Ranking variants of an antibody Fv against an XRE-family transcriptional regulator

Target, a transcriptional regulator with an XRE-family HTH domain: MYIIKPRLGAILKEKGWTQTALADKANVPQSAISRFDKNEQHKDVHLFAISRALGLTIEELFIIEEIDAEE

Starting Fv: VH: QVQLVQSGAEVKKPGASVKVSCKASKYTFTNRYINWMRQAPGQGLEWMGWINPNSGETTYADKFQGRVTFTLDTSISTAYMELSRLRSDDTAVYYCARQSIYSNSRAFRGWGQGTLVTVSS VL: DVVMTQSPLSLPVTLGQPASISCRSSQSVVTKSLMTYLHWYLQKPGQSPQLLIYLVSWRHSGVPDRFSGSGSGTDFTLKISRVEAEDVGVYYCMQNLEGRATFGQGTKLEIK

Modelled complex:
């Protein structure tokens, strides 16, 4: 079983970017960026745009943990 | 909650070898790197290396290169660590720990219970 | 070989008081993707180590929120806001940037 945690906020903090700056560079609504780490669903086009604006792969926007079958 | 079960304590003389087993349960064995650590009495943790169960690829810490060998028996989901030419300062508790190949955290999530190896003249 | 240096090595704390443990790496443990491979483990008396905090600040499942991790680059900190009796043990930081893990020396936390 996987736990997937978006980490866009942490990436922005480390780069020193605002949400608005990323929204402008990716051409994505700022609301999609502000909600990114809370959402469990993301549009394909937003994933590609955000990752390319950051110079990252889509997978790198997430922490991926495979967990034991406790649940 | 314990997911890795290690073999029992061993007493060895200097110059001998020891082989510690680490049996996985409840998991696909081939999807987890098995890392090996040791801890001398009253001392900290020391990483010895890992083995990739999918490929058999190994990495050994420089300190143990040439003395340690990691092997597998995938039919029984078991990893082995063999340490040769034992010295008294090899006395330690030896641990195996798993690291998911599919996780990107590289953390060691599950540890075996430890195996005490005592090397005495 | 990345050397991890912890301080203090011995940490006596009064129950209910905060505790702080420092970990410093000899070189950066951050990838180009800004993933920082710095983890904390707790070894309670008579037990195997267990994962406490991963990737600097993320609590492992079941870890109380009084534990927090922070830091960047080469300097990292584990904090316990209010120490409880169950927090006794040895705390280790570990880096695993290039698949060659190294541990700090350990910090023994005791109730005084």
């Amino acid at each position: 079983m996987y736990i997937i945690k978006p980490r866009l906020g942490a990436i922005l903090k480390e780069k020193g970017w605002t949400q608005t700056a990323l929204a402008d560079k990716a051409n994505v609504p700022q609301s999609a960026i502000s909600r990114f780490d809370k959402n469990e669903q993301h549009k394909d086009v937003h994933l590609f745009a955000i990752s390319r604006a950051l110079g990252l792969t889509i997978e790198e926007l997430f922490i991926i943990e495979e967990i034991d079958a406790e649940e | 909650q314990v997911q890795l079960v290690q073999s029992g304590a061993e007493v060895k003389k200097p110059g001998a070898s020891v082989k510690v087993s680490c049996k996985a349960s409840k998991y696909t064995f081939t999807n987890r790197y098995i890392n090996w650590m040791r801890q001398a009495p009253g001392q900290g943790l020391e990483w010895m290396g890992w083995i990739n169960p999918n490929s058999g690829e190994t990495t050994y810490a420089d300190k143990f290169q040439g003395r340690v060998t990691f092997t597998l028996d995938t039919s029984i989901s078991t990893a082995y660590m063999e340490l040769s030419r034992l010295r008294s300062d090899d006395t330690a508790v030896y641990y195996c720990a798993r690291q998911s190949i599919y996780s990107n955290s590289r953390a060691f999530r599950g540890w075996g219970q430890g195996t005490l190896v005592t090397v005495s003249s | 070989d990345v050397v991890m240096t912890q301080s203090p090595l011995s940490l006596p704390v009064t129950l209910g008081q905060p505790a702080s443990i420092s970990c410093r790496s000899s070189q950066s443990v951050v990838t180009k993707s800004l993933m920082t491979y710095l983890h904390w483990y707790l070894q309670k008396p008579g037990q195997s180590p267990q994962l406490l905090i991963y990737l600097v600040s993320w609590r492992h499942s079941g870890v109380p929120d009084r534990f927090s991790g922070s830091g960047s680059g080469t300097d990292f900190t584990l904090k316990i806001s209010r120490v409880e009796a169950e927090d006794v043990g040895v705390y280790y930081c570990m880096q695993n940037l290039e698949g060659r893990a190294t541990f700090g020396q350990g910090t023994k936390l005791e109730i005084k």

The site centres on the target strand from F62 to E66, the acidic tail after it, and nearby Y2, K5 and R7. CDR-H3 lies along that strand, CDR-L2 covers I63, and CDR-L1 reaches R7 and the helical residues E14, K15 and E60. Antibody residues carry H: or L: for the heavy or light chain, and target residues have no prefix. Numbering is sequential along each chain. All structures and binding changes here are computed from modelled interfaces, not measured.

1. The first design is L:S33N, in CDR-L1, where the serine rests against E60 and hydrogen-bonds to R7 through its backbone. Predicted binding is about the same as for the starting Fv, which remains the running best. Asparagine keeps both contacts, as might be expected when the hydrogen bond uses the main chain. An added bond from L:T36 to E14 brings no evident benefit.

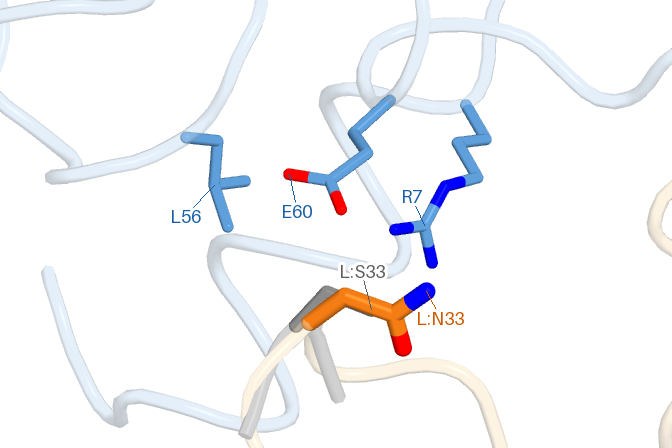
L:S33N near R7, L56 and E60, with the old side chain gray, the new one orange and target residues blue. Here and below, any dashes link polar atoms that lie close in one sampled model; the discussion ignores those that don't recur across predictions.

2. H:S100G removes a CDR-H3 hydroxyl that hydrogen-bonds to E66. The model sees little difference, so serine stays. Glycine makes no lasting target contact, and L:Y54 no longer lies against E65. The serine's bond seems dispensable, perhaps because other heavy-chain residues also hold E66.

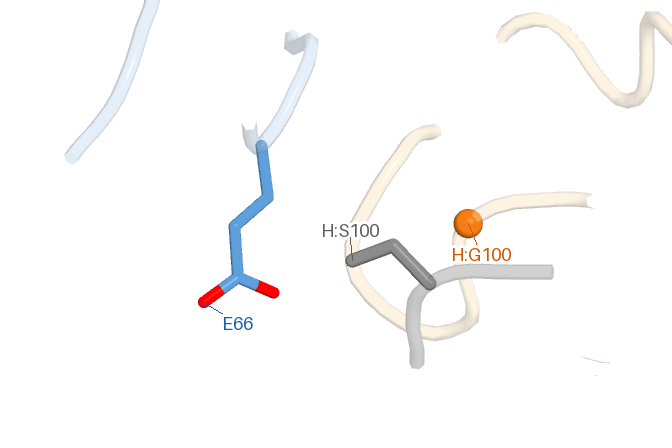
H:S100G beside target E66.

3. H:Y102V puts a small branched side chain in place of the CDR-H3 ring that lies against Y2 and E66. Predicted binding holds level, and the replacement is not kept. Valine touches the same residues, suggesting that this contact does not need an aromatic ring.

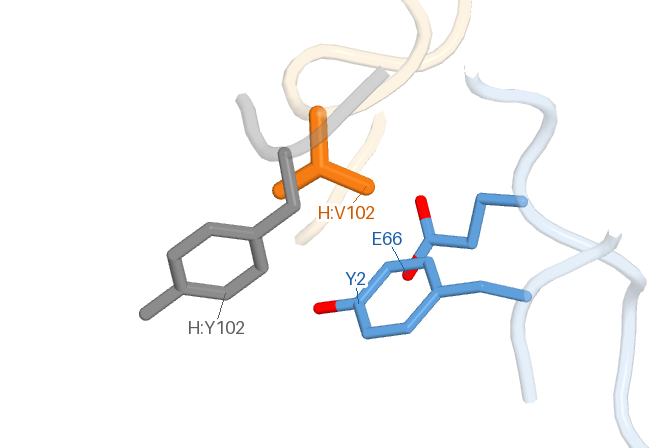
H:Y102V with target Y2 and E66.

4. H:N104I changes a CDR-H3 asparagine that hydrogen-bonds to the backbone of F62 and I64, sits against I63 and I64, and pairs its own backbone with that of I64. By the model, this design is less likely to bind, and it is dropped. Isoleucine preserves the main-chain pairing and the I63 contact. Its hydrocarbon side chain cannot replace the amide's bonds to the strand, which probably accounts for the loss.

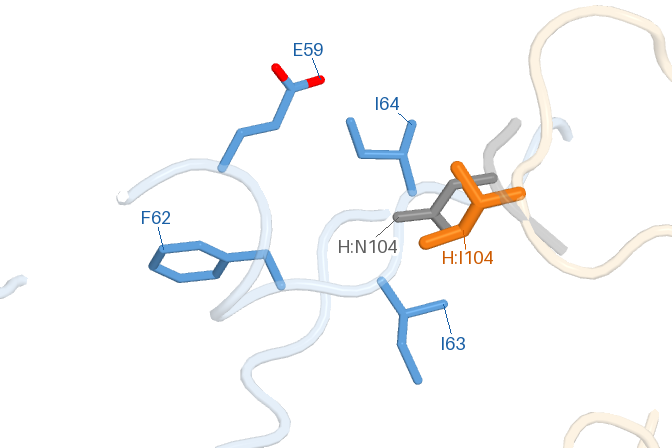
H:N104I with target E59, F62, I63 and I64.

5. In CDR-L2, L:L55Y enlarges a leucine that rests on I63. Predicted binding is weaker, so leucine stays. Tyrosine still meets I63 and adds packing and a hydrogen bond with R7, while L:S33 gains a bond to E60. These additions do not explain the decline, though the ring may be awkwardly large here.

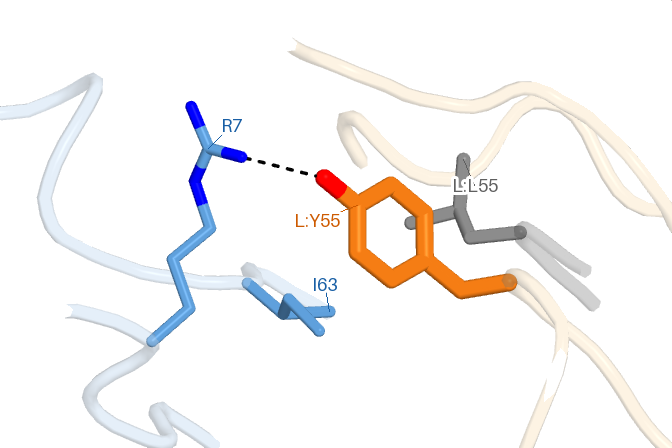
L:L55Y with target R7 and I63.

6. H:S100H places an imidazole where the CDR-H3 serine bonds to E66. The design is about as likely to bind as the running best, by the model, and is not adopted. Histidine bonds to the E66 backbone and touches I67, and L:L34 picks up I11. With glycine, serine and histidine all comparable, the position looks permissive.

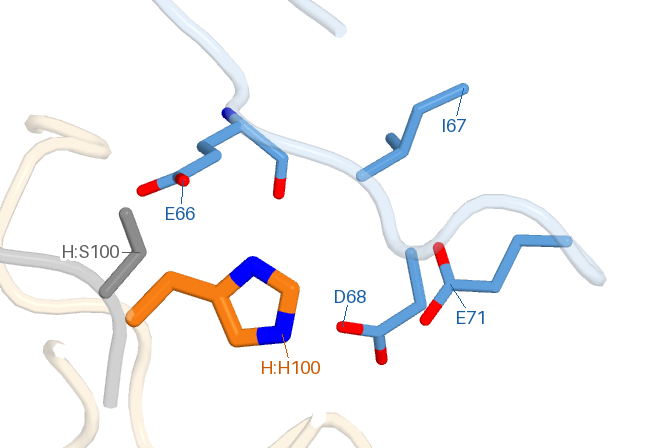
H:S100H among target E66, I67, D68 and E71.

7. L:L55I swaps the leucine on I63 for its isomer. There is no real change in predicted binding, and leucine is retained. Isoleucine covers I63 too, and L:M35 now also touches that residue. Taken with the tyrosine result, this suggests that a medium aliphatic side chain suits this hydrophobic spot.

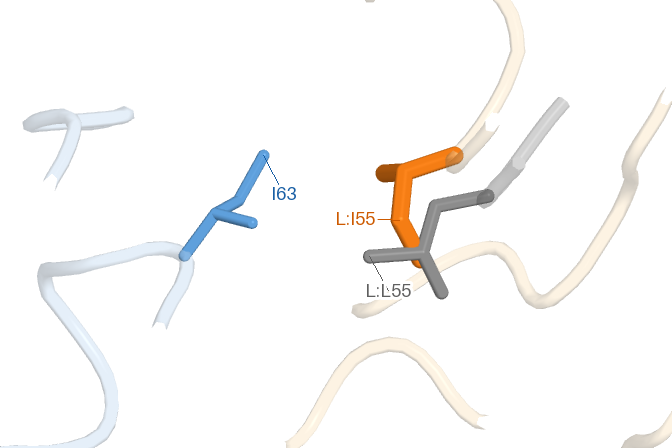
L:L55I beside target I63.

8. L:M35F replaces a flexible CDR-L1 methionine that lies against R7. Predicted binding is stronger, and this becomes the running best. Phenylalanine keeps the R7 contact and extends to E60. A flat, rigid ring plausibly covers these long side chains better, and aromatic faces generally pair well with arginine.

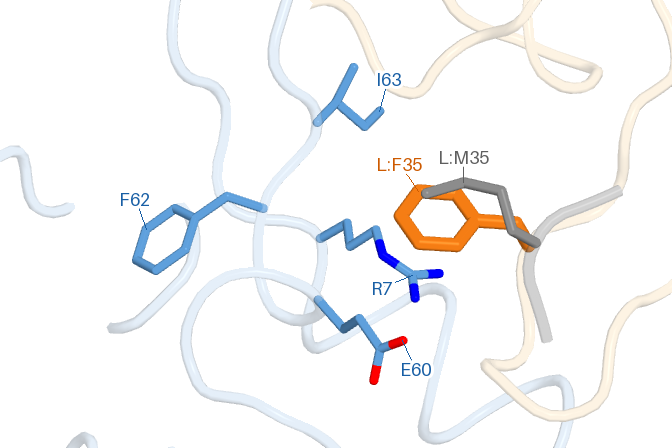
L:M35F with target R7, E60, F62 and I63.

9. On that background, H:N104R puts a long cation in place of the asparagine bonded to the F62 and I64 backbone. The model predicts weaker binding, so asparagine stays. Arginine forms salt bridges with E59 and E60 but gives up the strand, and neighbouring H:Y102 and H:S103 lose contacts along E65 and E66. The light chain gains contacts with R7, E60 and E65. As with isoleucine, losing the amide's backbone bonds seems to be the cost, and new charge pairs do not repay it.

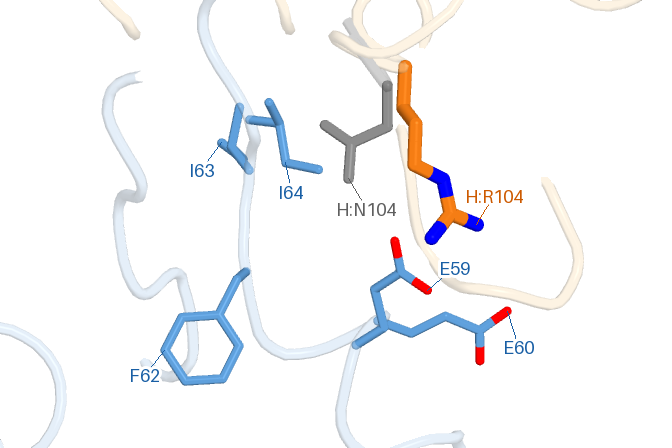
H:N104R with target E59, E60 and F62 to I64.

10. H:Y102K brings a positive charge to the CDR-H3 position where tyrosine touches Y2 and E66. The design is more likely to bind, by the model, so the running best now carries L:M35F/H:Y102K. Lysine lies against E66, and L:S33 gains a hydrogen bond to E60. No salt bridge appears for the lysine, but since valine made no difference, general attraction to this acidic stretch is a likelier reason than removal of the ring.

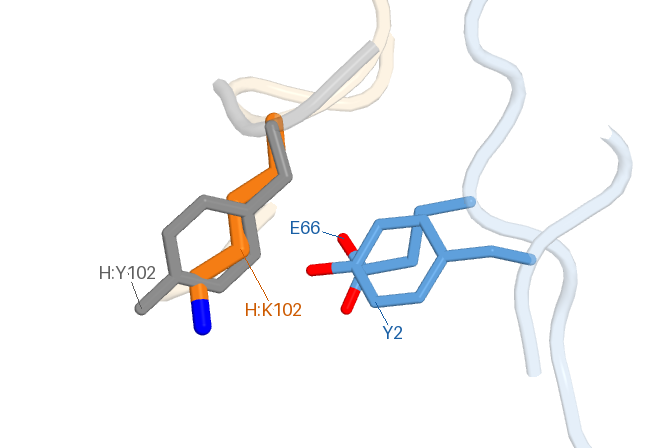
H:Y102K with target Y2 and E66.

11. L:L34Y alters a CDR-L1 leucine that leans on E14 and K15 and bonds to R7 through its backbone. Predicted binding is essentially unchanged, and leucine is kept. Tyrosine retains those contacts, reaches I11 and L56, and hydrogen-bonds to K15, while the bond from L:S33 to E60 disappears. The gains and the loss may simply cancel.

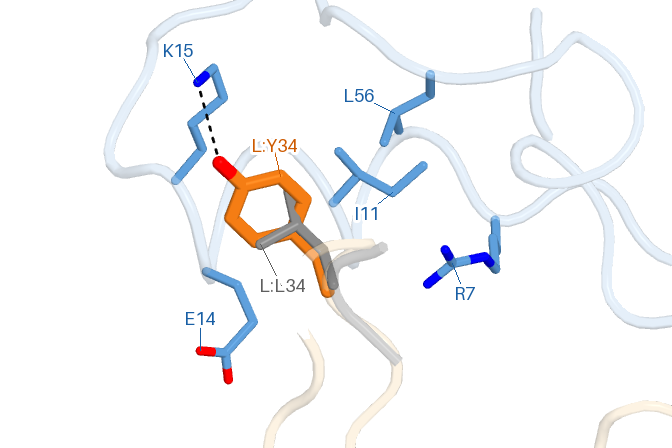
L:L34Y among target R7, I11, E14, K15 and L56.

12. L:F35P substitutes proline for the CDR-L1 ring lying on R7 and E60. Predicted binding is far weaker, and phenylalanine stays. The model cannot place this design reliably, so there are no new contacts to interpret. Proline removes the broad packing surface and restricts the backbone, which could distort the loop that holds R7.

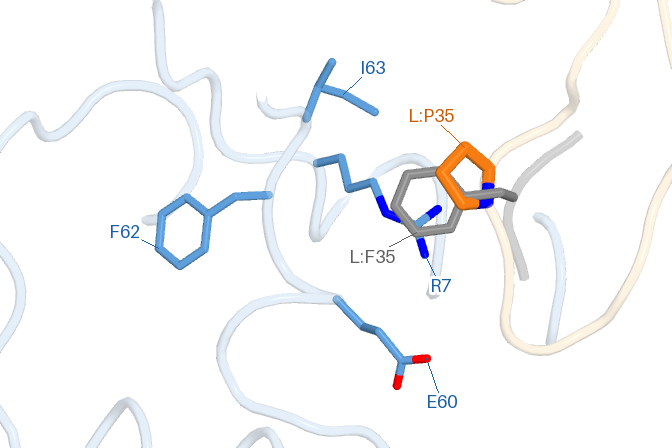
L:F35P with target R7, E60, F62 and I63.

13. H:R32E reverses the charge of a CDR-H1 arginine that, in the running best, forms salt bridges with E66 and D68. The model rates binding about the same, and the replacement is not carried forward. Glutamate sits near the like-charged E71, and D68 also loses its contacts with H:R98 and H:V2, while H:R109 gains a bond to the E66 backbone. The contacts would suggest a penalty, but the tail may be flexible enough to adjust.

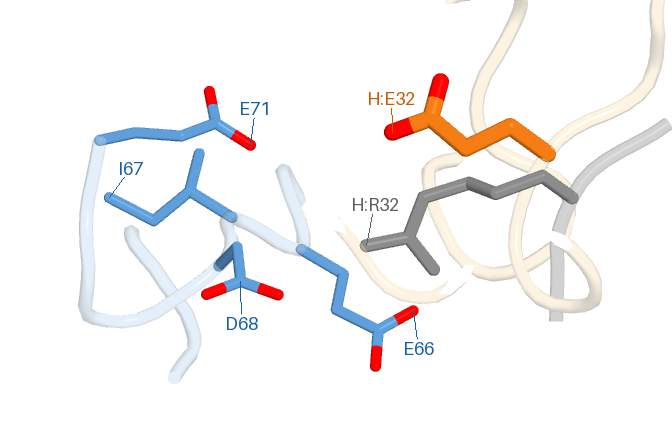
H:R32E with target E66, I67, D68 and E71.

14. L:T31S trims a methyl group from a CDR-L1 threonine that has no persistent contact with the target. Predicted binding strengthens, and the replacement joins the running best. Serine makes no persistent contact either. Elsewhere, H:Y27 comes against E70 and H:V2 leaves D68. An indirect effect on loop shape is possible, but the contacts give no clear explanation.

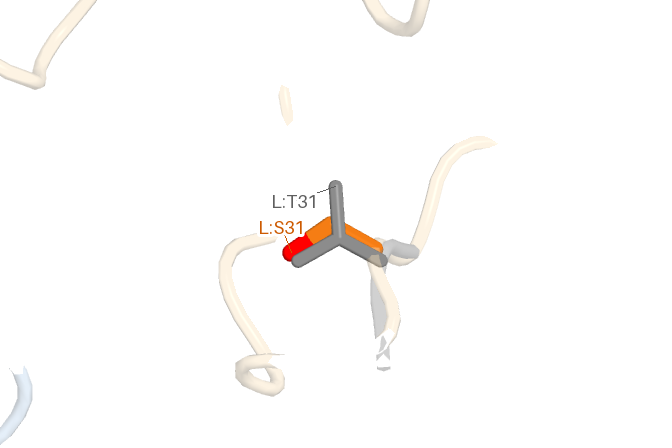
L:T31S, with no target residue close enough to be drawn.

15. H:R32S shortens the CDR-H1 arginine paired with E66 and D68 to a small neutral residue. Predicted binding stays where it was, as does the running best. Serine only grazes E66, and H:Y27 loses E70, but H:R98 forms a salt bridge with E66 and may compensate. Together with the glutamate result, this implies that H:R32 is not essential.

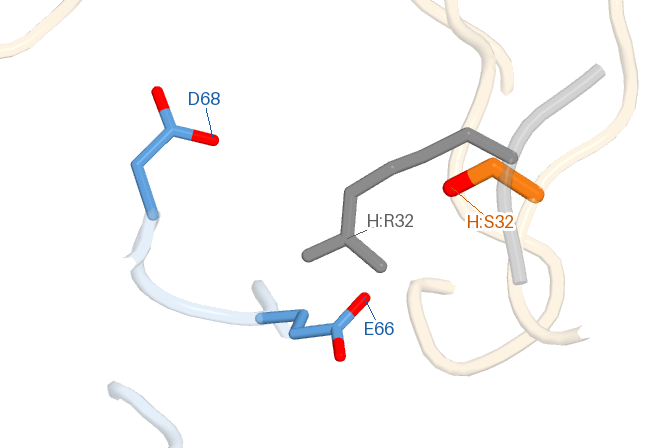
H:R32S with target E66 and D68.

16. H:R109Q neutralises a framework arginine that pairs with E65 and E71 and bonds to the E66 backbone. By the model, the design is neither more nor less likely to bind, so arginine remains. Glutamine hydrogen-bonds to E65 and keeps the backbone bond, while H:V2 regains D68 and H:Y27 loses E70. A neutral hydrogen-bond donor appears sufficient here.

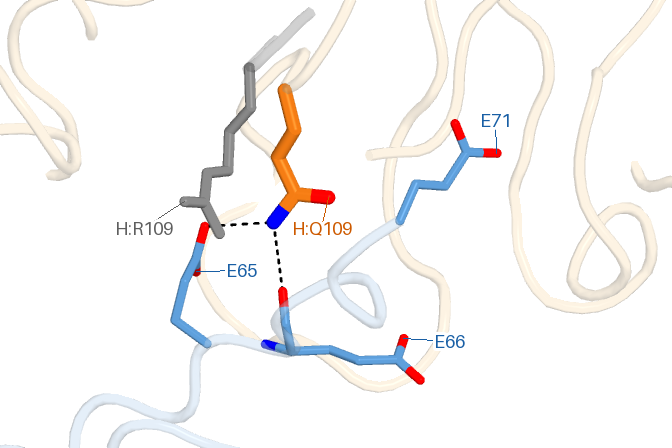
H:R109Q with target E65, E66 and E71.

The best design overall is L:T31S/L:M35F/H:Y102K, with far stronger predicted binding than the start and a confidently modelled interface. Its sequence is: VH: QVQLVQSGAEVKKPGASVKVSCKASKYTFTNRYINWMRQAPGQGLEWMGWINPNSGETTYADKFQGRVTFTLDTSISTAYMELSRLRSDDTAVYYCARQSIKSNSRAFRGWGQGTLVTVSS VL: DVVMTQSPLSLPVTLGQPASISCRSSQSVVSKSLFTYLHWYLQKPGQSPQLLIYLVSWRHSGVPDRFSGSGSGTDFTLKISRVEAEDVGVYYCMQNLEGRATFGQGTKLEIK

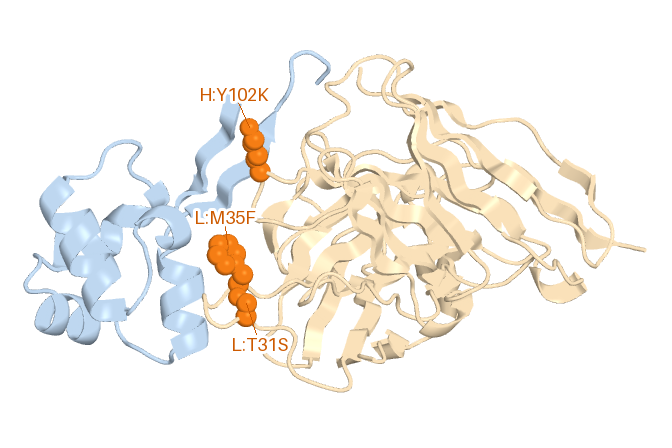
The whole final complex, with the target pale blue, the Fv pale orange and the side chains that differ from the start as orange spheres.

Against this target, the predictions favor a binder that hydrogen-bonds to the strand backbone at F62 and I64 while covering R7 and I63. That means asparagine at H:104, phenylalanine at L:35 against R7 and E60, and leucine or isoleucine at L:55 over I63. They also favor lysine at H:102, which touches both Y2 and E66 in the final model, and serine at L:31, for reasons that remain unclear. H:S103, H:S105, L:Y54 and L:W58 add contacts along the strand and at K5, but their preferences are untested.

The replacements to avoid, by the model, are proline at L:35, tyrosine at L:55, and isoleucine or arginine at H:104. Positions H:32, H:100, H:109, L:33 and L:34 tolerate the changes tried. Individual salt bridges to the acidic tail appear to matter less to predicted binding than the backbone bonds and well-fitted packing at the centre of the site.